Biochemist: Which surface does the binder cover? The target is a carrier domain-containing protein from Streptomyces, and the binder is an 84-residue minibinder.

Target: MSRRETIKAVVSEMVEEVAGEPRDFDDTELLVDQLGLRSLHLARITALLEVELDLDPFAELVPITGIRTVEDLYRAYDLAADPPAGGAEAPGAAPAAPGTTPVPPATTAREAALRARELRTRARGGQE

Starting binder: SPYEEALFMLQLIRAIVEVYPELKEEFKGKEEVENVIPPKVLIKFVRDNSREEVIELVRQALEDVPKDEKLYIYFMKILKVLKQ

The two are predicted to dock like this:
């Protein structure tokens, strides 16, 4: 099963639990306002996806509070799996209206993703 | 499954206790909580939310957990401490 199929399946399971029956939905539907999910479901989704995908885009790359749709999850996990080359703008941010504060990257999205992977590798390898 | 949901709820409790050290005394000796290893992303989820948002998360958990179970008592203890 592809990464995106795994993400959709986990979200769909939560949506079914809330709806009481299987429900088809578009990847652009709002997880909270249209699909009826709450913060608890989002916490469970991220916990399940860490186990299933062995990726953590929320360590340094993407704020969890910015996830509103399944498409947002796709972008977060795509970024964690294949970080962009240095110098690229952070993907997934809509162009900010003039005068709004953009989400700052740590350095670049690629460097943040590589740092997150390095920290996980160091933790697994102990203090050596 | 009901087992997987219960495990998740214990993991969430353990993650909240990890983020809020004032809760450690409330759960001393509660082996089913102390022995759970919380997922790192769940600790991060809790840490990235404000205390008030975590209170709301606990209220959501209380809606899903039967009132006659230990998990309900554990979430009520968390709620009382966080609201102090």
């Amino acid at each position: 099963m592809s990464r995106r199929e795994t993400i959709k399946a986990v979200v769909s399971e939560m949506v079914e639990e809330v709806a009481g029956e299987p429900r088809d939905f578009d990847d652009t539907e709002l997880l909270v306002d249209q699909l009826g999910l709450r913060s608890l479901h989002l916490a469970r989704i991220t916990a399940l996806l860490e186990v299933e995908l062995d990726l953590d885009p929320f360590a340094e790359l993407v704020p969890i509070t910015g996830i509103r749709t399944v498409e947002d999850l796709y972008r977060a996990y795509d970024l964690a799996a294949d970080p962009p080359a240095g110098g690229a703008e952070a993907p997934g941010a809509a162009p900010a209206a003039p005068g709004t504060t953009p989400v700052p990257p740590a350095t670049t999205a690629r460097e943040a993703a590589l740092r997150a992977r390095e920290l996980r590798t160091r933790a697994r390898g102990g203090q050596e | 499954s009901p087992y997987e949901e219960a495990l998740f709820m214990l993991q969430l409790i353990r993650a909240i206790v990890e983020v809020y050290p004032e809760l450690k005394e409330e759960f001393k000796g509660k082996e089913e909580v102390e022995n759970v290893i919380p997922p790192k992303v769940l600790i991060k989820f809790v840490r990235d939310n404000s205390r008030e948002e975590v209170i709301e998360l606990v209220r959501q958990a209380l809606e899903d957990v039967p009132k006659d179970e230990k998990l309900y008592i554990y979430f009520m203890k968390i709620l009382k401490v966080l609201k102090q």

Structural biologist: It covers a mostly helical patch, running from target R38 to E50, with F58 and I64 alongside. Binder helix 1 contributes F8, helix 4 brings V41, L42 and F45, and helix 5 lies against target R38, S39 and L40. All structures and outcomes here are computed, with no experiment to confirm them.

Biochemist: Call the best binder so far the template. What does mutating it with V41K+Q60I do?

Structural biologist: That variant ranks far worse. In the template, V41 rests against target T46, A47, E50 and F58, while Q60 hydrogen-bonds to the backbone of target S39 and L40. Lysine puts a long, charged chain in valine's place, and isoleucine's side chain cannot form those bonds. Either could be responsible, and the variant has no reliable placement to inspect.

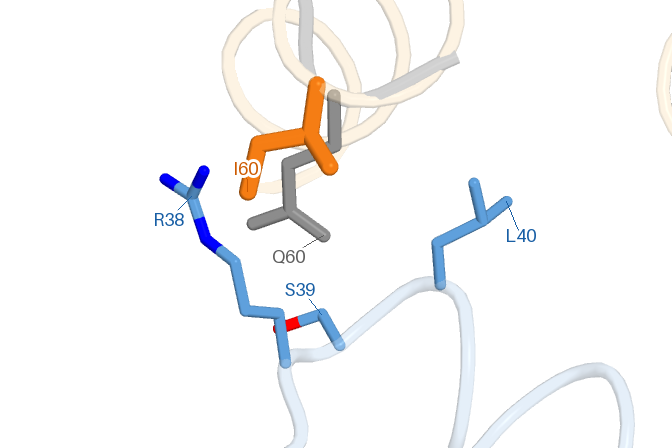
Q60I laid onto the template's pose near target R38, S39 and L40, with the old side chain gray, the new one orange and target residues blue. Dashes in these pictures mark polar contacts in a single prediction; the description keeps to bonds found in a majority of the models.

Biochemist: What about L42P?

Structural biologist: The modelled interface deteriorates. Binder L42 touches target A43, whereas proline touches A47, and binder V41 loses its backbone hydrogen bond to target E50. Proline may distort this part of helix 4.

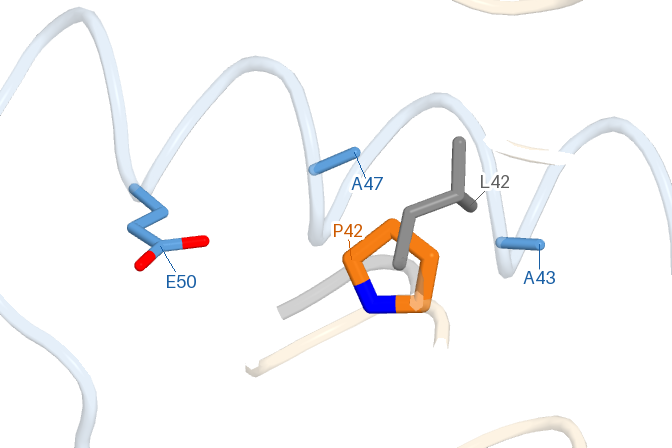
L42P with target A43, A47 and E50.

Biochemist: And F8I+V41T?

Structural biologist: It is a much poorer predicted binder, with no dependable docking. The template's F8 ring spans target L40, A43 and R44, a reach isoleucine probably lacks. Threonine keeps valine's shape but adds a hydroxyl to a packing contact. The two effects can't be separated.

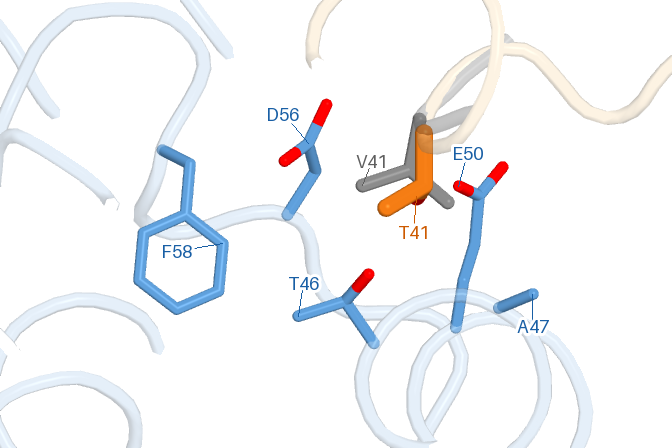
V41T laid onto the template's pose beside target T46, A47, E50 and F58.

Biochemist: How does F8R fare?

Structural biologist: Predicted affinity decreases sharply, and no convincing complex emerges. This isolates binder position 8. Arginine probably replaces the ring's nonpolar packing poorly, and it brings a positive charge close to target R44.

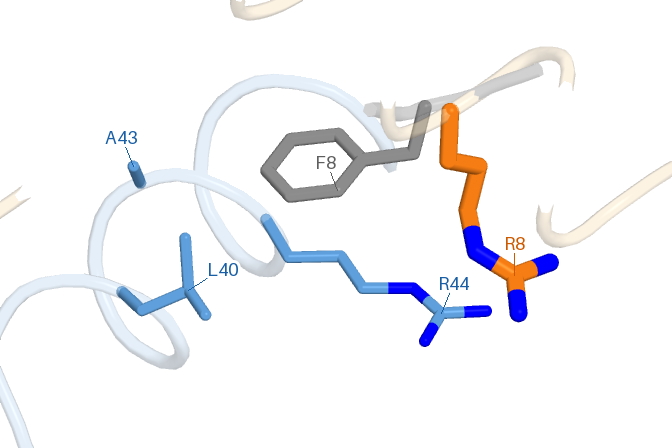
F8R overlaid on the template's pose with target L40, A43 and R44.

Biochemist: What happens with F45L+Q60Y?

Structural biologist: The pair is predicted to be very harmful. Binder F45 covers a hydrophobic patch of target L42, A43 and I64, which leucine may fill less well. Tyrosine is likely too bulky to reproduce binder Q60's hydrogen bonds. With the variant's position uncertain, neither explanation can be singled out.

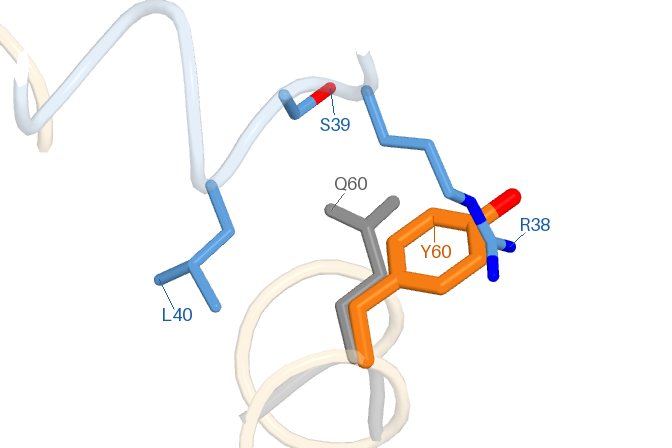
Q60Y overlaid on the template's pose with target R38, S39 and L40.

Biochemist: And K44S+D48G?

Structural biologist: The modelled interface improves, and this becomes the template. Binder K44 only grazes target F58 and A59, while serine hydrogen-bonds to target D56 and sits against F58. Binder D48 has no consistent partner, and glycine just brushes target I64 and T65. Smaller residues may let helix 4 settle closer, though neither earns the credit alone. The binder shifts, giving up the bond from its V41 backbone to target E50.

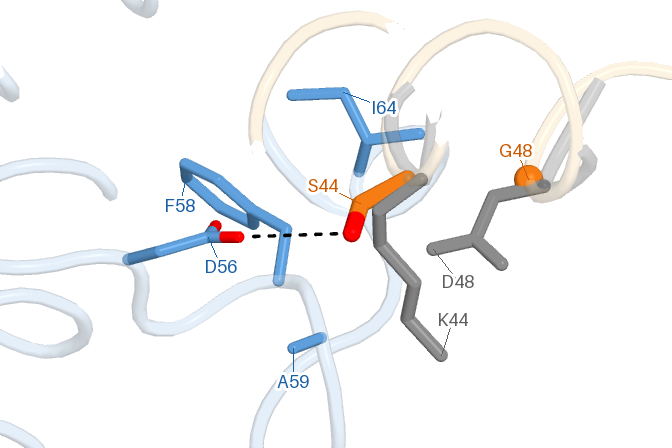
K44S+D48G near target D56, F58, A59 and I64, with the old binder laid onto the new pose.

Biochemist: What does L12G do?

Structural biologist: It ranks far worse and cannot be placed reliably. Binder L12 only skims target L40, so direct contact hardly explains the drop. Glycine may destabilize helix 1, which carries F8, or leave a hole within the binder.

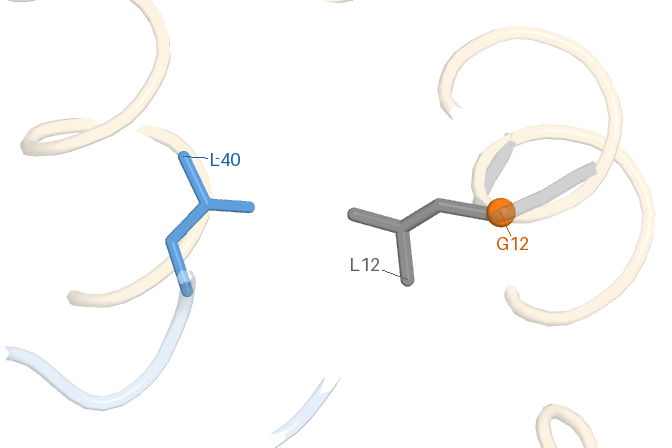
L12G laid onto the template's pose beside target L40.

Biochemist: How about G48N+L57Y?

Structural biologist: Predicted affinity decreases greatly, with no trustworthy pose. Binder L57 fits against target S39 and L40, where tyrosine may be too large. Asparagine also restores a side chain near target I64 and T65, so crowding is plausible at either site.

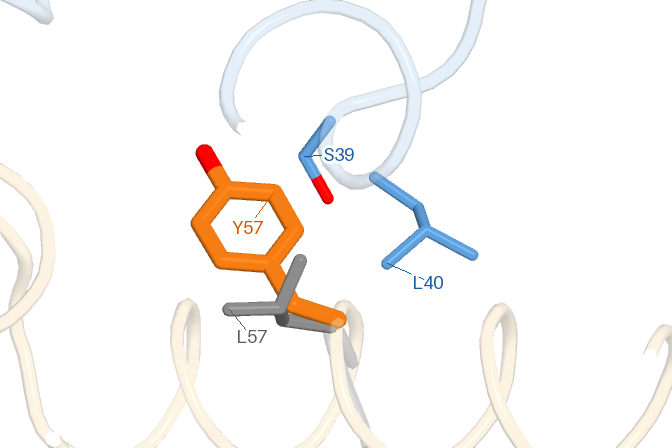
L57Y laid onto the template's pose with target S39 and L40.

Biochemist: And E4Y+L57V?

Structural biologist: This is a poorer predicted binder. The template's E4 forms a salt bridge with target R124, while tyrosine finds no lasting partner. Valine still meets target S39 and L40, in a shifted pose. The cost could come from the missing charge, the shorter side chain or both.

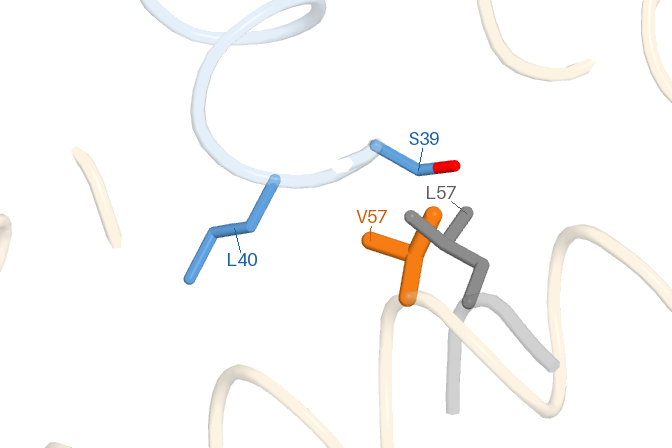
L57V against target S39 and L40.

Biochemist: What comes of V41H?

Structural biologist: The modelled interface deteriorates badly. In this template, V41 nestles against target T46, E50 and D56, whereas histidine meets A47 and E50. The binder moves, and its L42 loses target A43 and A47. The larger ring seems to displace helix 4.

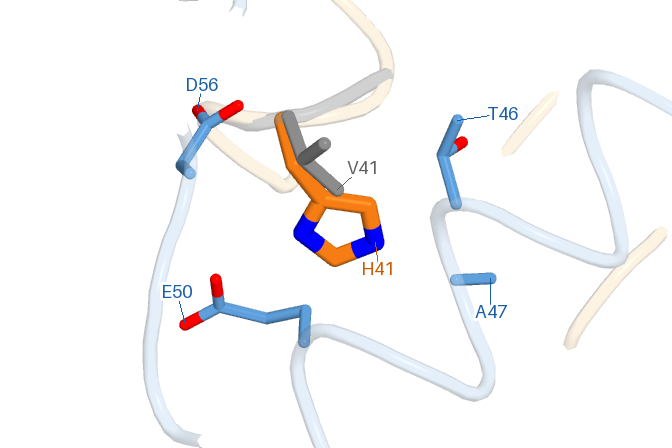
V41H near target T46, A47, E50 and D56, with the old binder laid onto the new pose.

Biochemist: What about N49L+E53Q?

Structural biologist: It ranks better and becomes the template. Binder N49 lightly touches target I64 and T65, while leucine makes a backbone hydrogen bond to target R124. Binder position 53 only brushes target T65 before and after. The pose adjusts, and binder V41 regains its backbone bond to target E50. Neither new bond uses a new side chain, so the benefit may be indirect, and it could stem from either mutation.

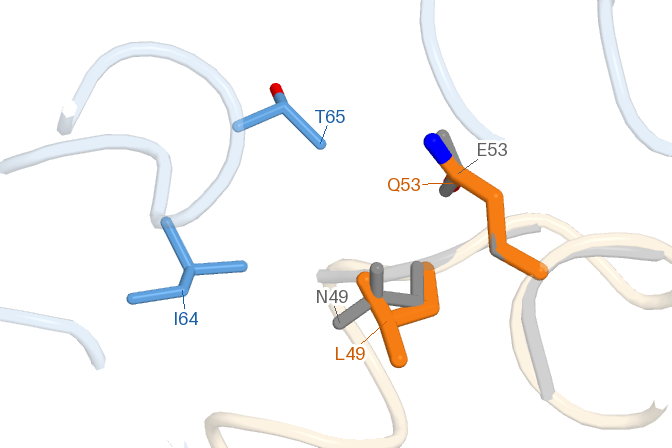
N49L+E53Q near target I64 and T65, with the old binder laid onto the new pose.

Biochemist: And V17I+R47K?

Structural biologist: The pair is predicted to be harmless, ranking about the same, so the template stays. Neither valine nor isoleucine at binder position 17 engages the target steadily. Binder R47's backbone hydrogen bond to target R124 disappears with lysine, suggesting that this bond counts for little.

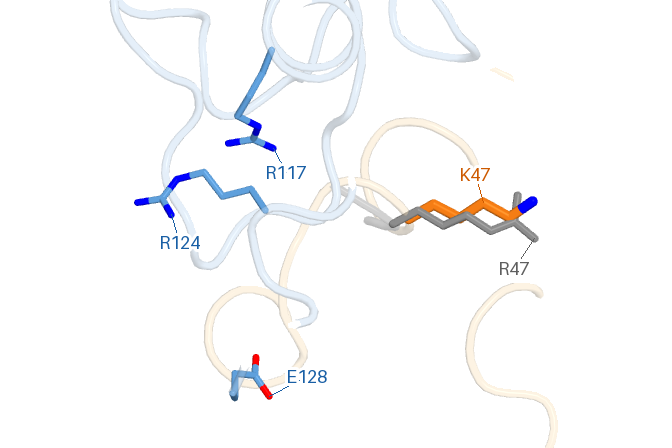
R47K with target R117, R124 and E128.

Biochemist: How does F8Q+V54Q compare?

Structural biologist: It is a far poorer predicted binder, without a credible bound arrangement. The template's F8 lies across target L40, A43, R44 and A47, and polar glutamine is probably a weak substitute, consistent with F8R. Binder V54 has no regular target contact, but changing it might disturb the fold.

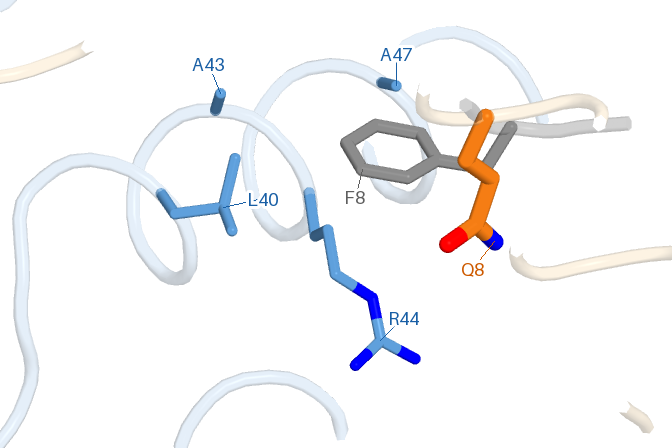
F8Q with target L40, A43, R44 and A47.

Biochemist: What does E5P do?

Structural biologist: Predicted affinity increases, and the mutation joins the template. Binder E5 forms a salt bridge with target R44, which proline scarcely touches. However, the pose shifts, and binder Y3 gains a backbone hydrogen bond to target R44 and packing against target L48. Proline often suits the start of a helix, and here it may position the preceding loop for contacts worth more than the salt bridge.

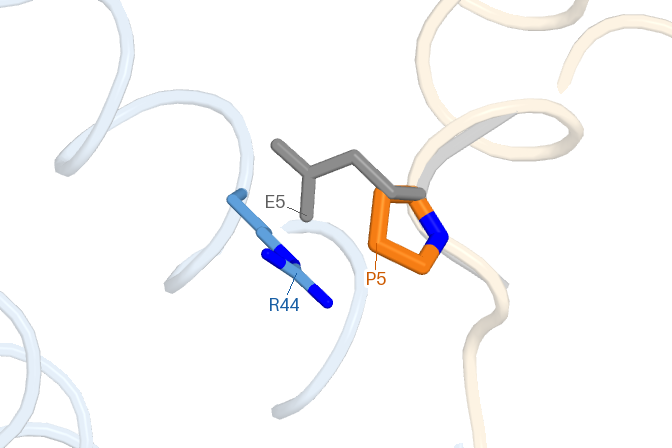
E5P beside target R44, with the old binder laid onto the new pose.

Biochemist: And V41Y+Q60E?

Structural biologist: That ranks far worse. Like histidine, tyrosine meets target A47 and E50, losing valine's contacts with T46 and D56. Glutamate keeps the bonds to the backbone of target S39 and L40 but lacks glutamine's additional hydrogen bond to S39. Bulk at binder position 41 is a likely cause, though both mutations may contribute.

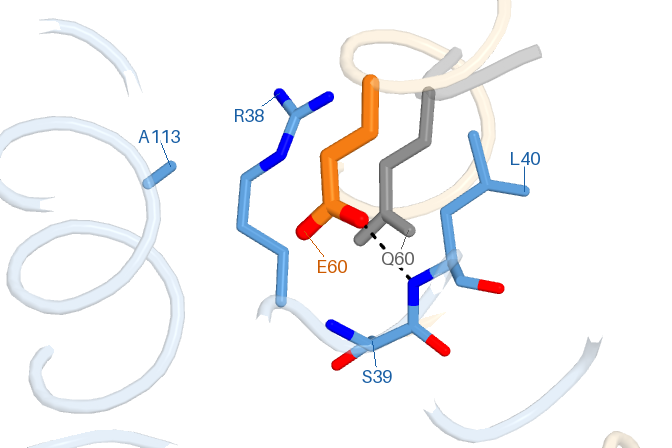
Q60E with target R38, S39, L40 and A113.

Biochemist: What about S44F+D64Y?

Structural biologist: Together they are predicted to be strongly harmful. Phenylalanine trades serine's contacts with target D56 and F58 for packing against A59. Tyrosine leans on target L40, which aspartate only grazes, and hydrogen-bonds to target H41. Yet the binder shifts, losing its V41 bond to target E50 and its A61 contact with target L40. One or both rings may push it out of place.

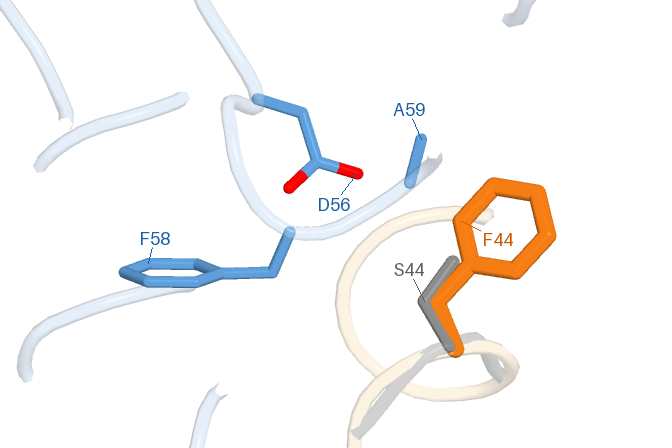
S44F near target D56, F58 and A59, with the old binder laid onto the new pose.

Biochemist: And V41Y+D64Q?

Structural biologist: The modelled interface deteriorates severely. Tyrosine keeps the backbone bond to target E50, reaches L55, P57 and Y77, and hydrogen-bonds to the backbone of target L55 and D56. Glutamine rests against target L40. But the pose changes, binder position 41 leaves target T46, and binder A61 leaves target L40. The added contacts don't explain the result; perhaps they come at the expense of the overall fit.

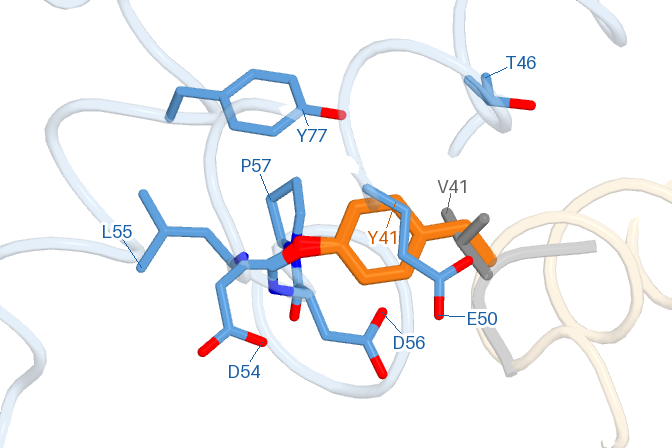
V41Y with target T46, E50, L55, D56, P57 and Y77.

Biochemist: Which design ranks best overall?

Structural biologist: The one carrying E5P+K44S+D48G+N49L+E53Q. It ranks far better than the start, and its interface is confidently predicted.

Its sequence: SPYEPALFMLQLIRAIVEVYPELKEEFKGKEEVENVIPPKVLISFVRGLSREQVIELVRQALEDVPKDEKLYIYFMKILKVLKQ

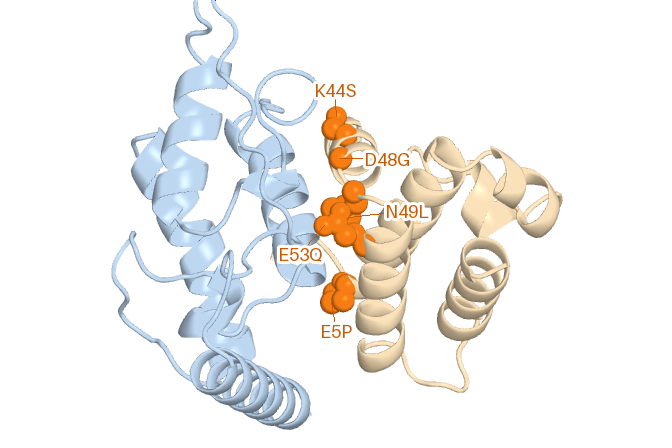
The whole final complex, with the target pale blue, the binder pale orange and side chains that differ from the start as orange spheres.

Biochemist: So what does this target want from a binder?

Structural biologist: The predictions favor closely sized nonpolar side chains along the target's helical face. That means binder F8 over target L40, A43, R44 and A47, a compact V41 against target T46, E50 and D56, and binder L42 on target A43 and A47. Single mutations support those three. Binder F45 on the patch around target I64, and binder L57 and Q60 at target S39 and L40, also look important, though that evidence comes from paired mutations. Glutamine supplies the hydrogen bonds there, while binder E56 and E63 pair with target R38.

They also favor small residues at binder positions 44 and 48 together, L49 with Q53, and proline at 5, with the preceding loop against target L48. They disfavor charged or polar replacements for binder F8, bulk at 41, proline at 42, glycine at 12 and probably large rings at 44, 57 and 60. Extra local contacts seem of little use when they unseat the rest of the binder.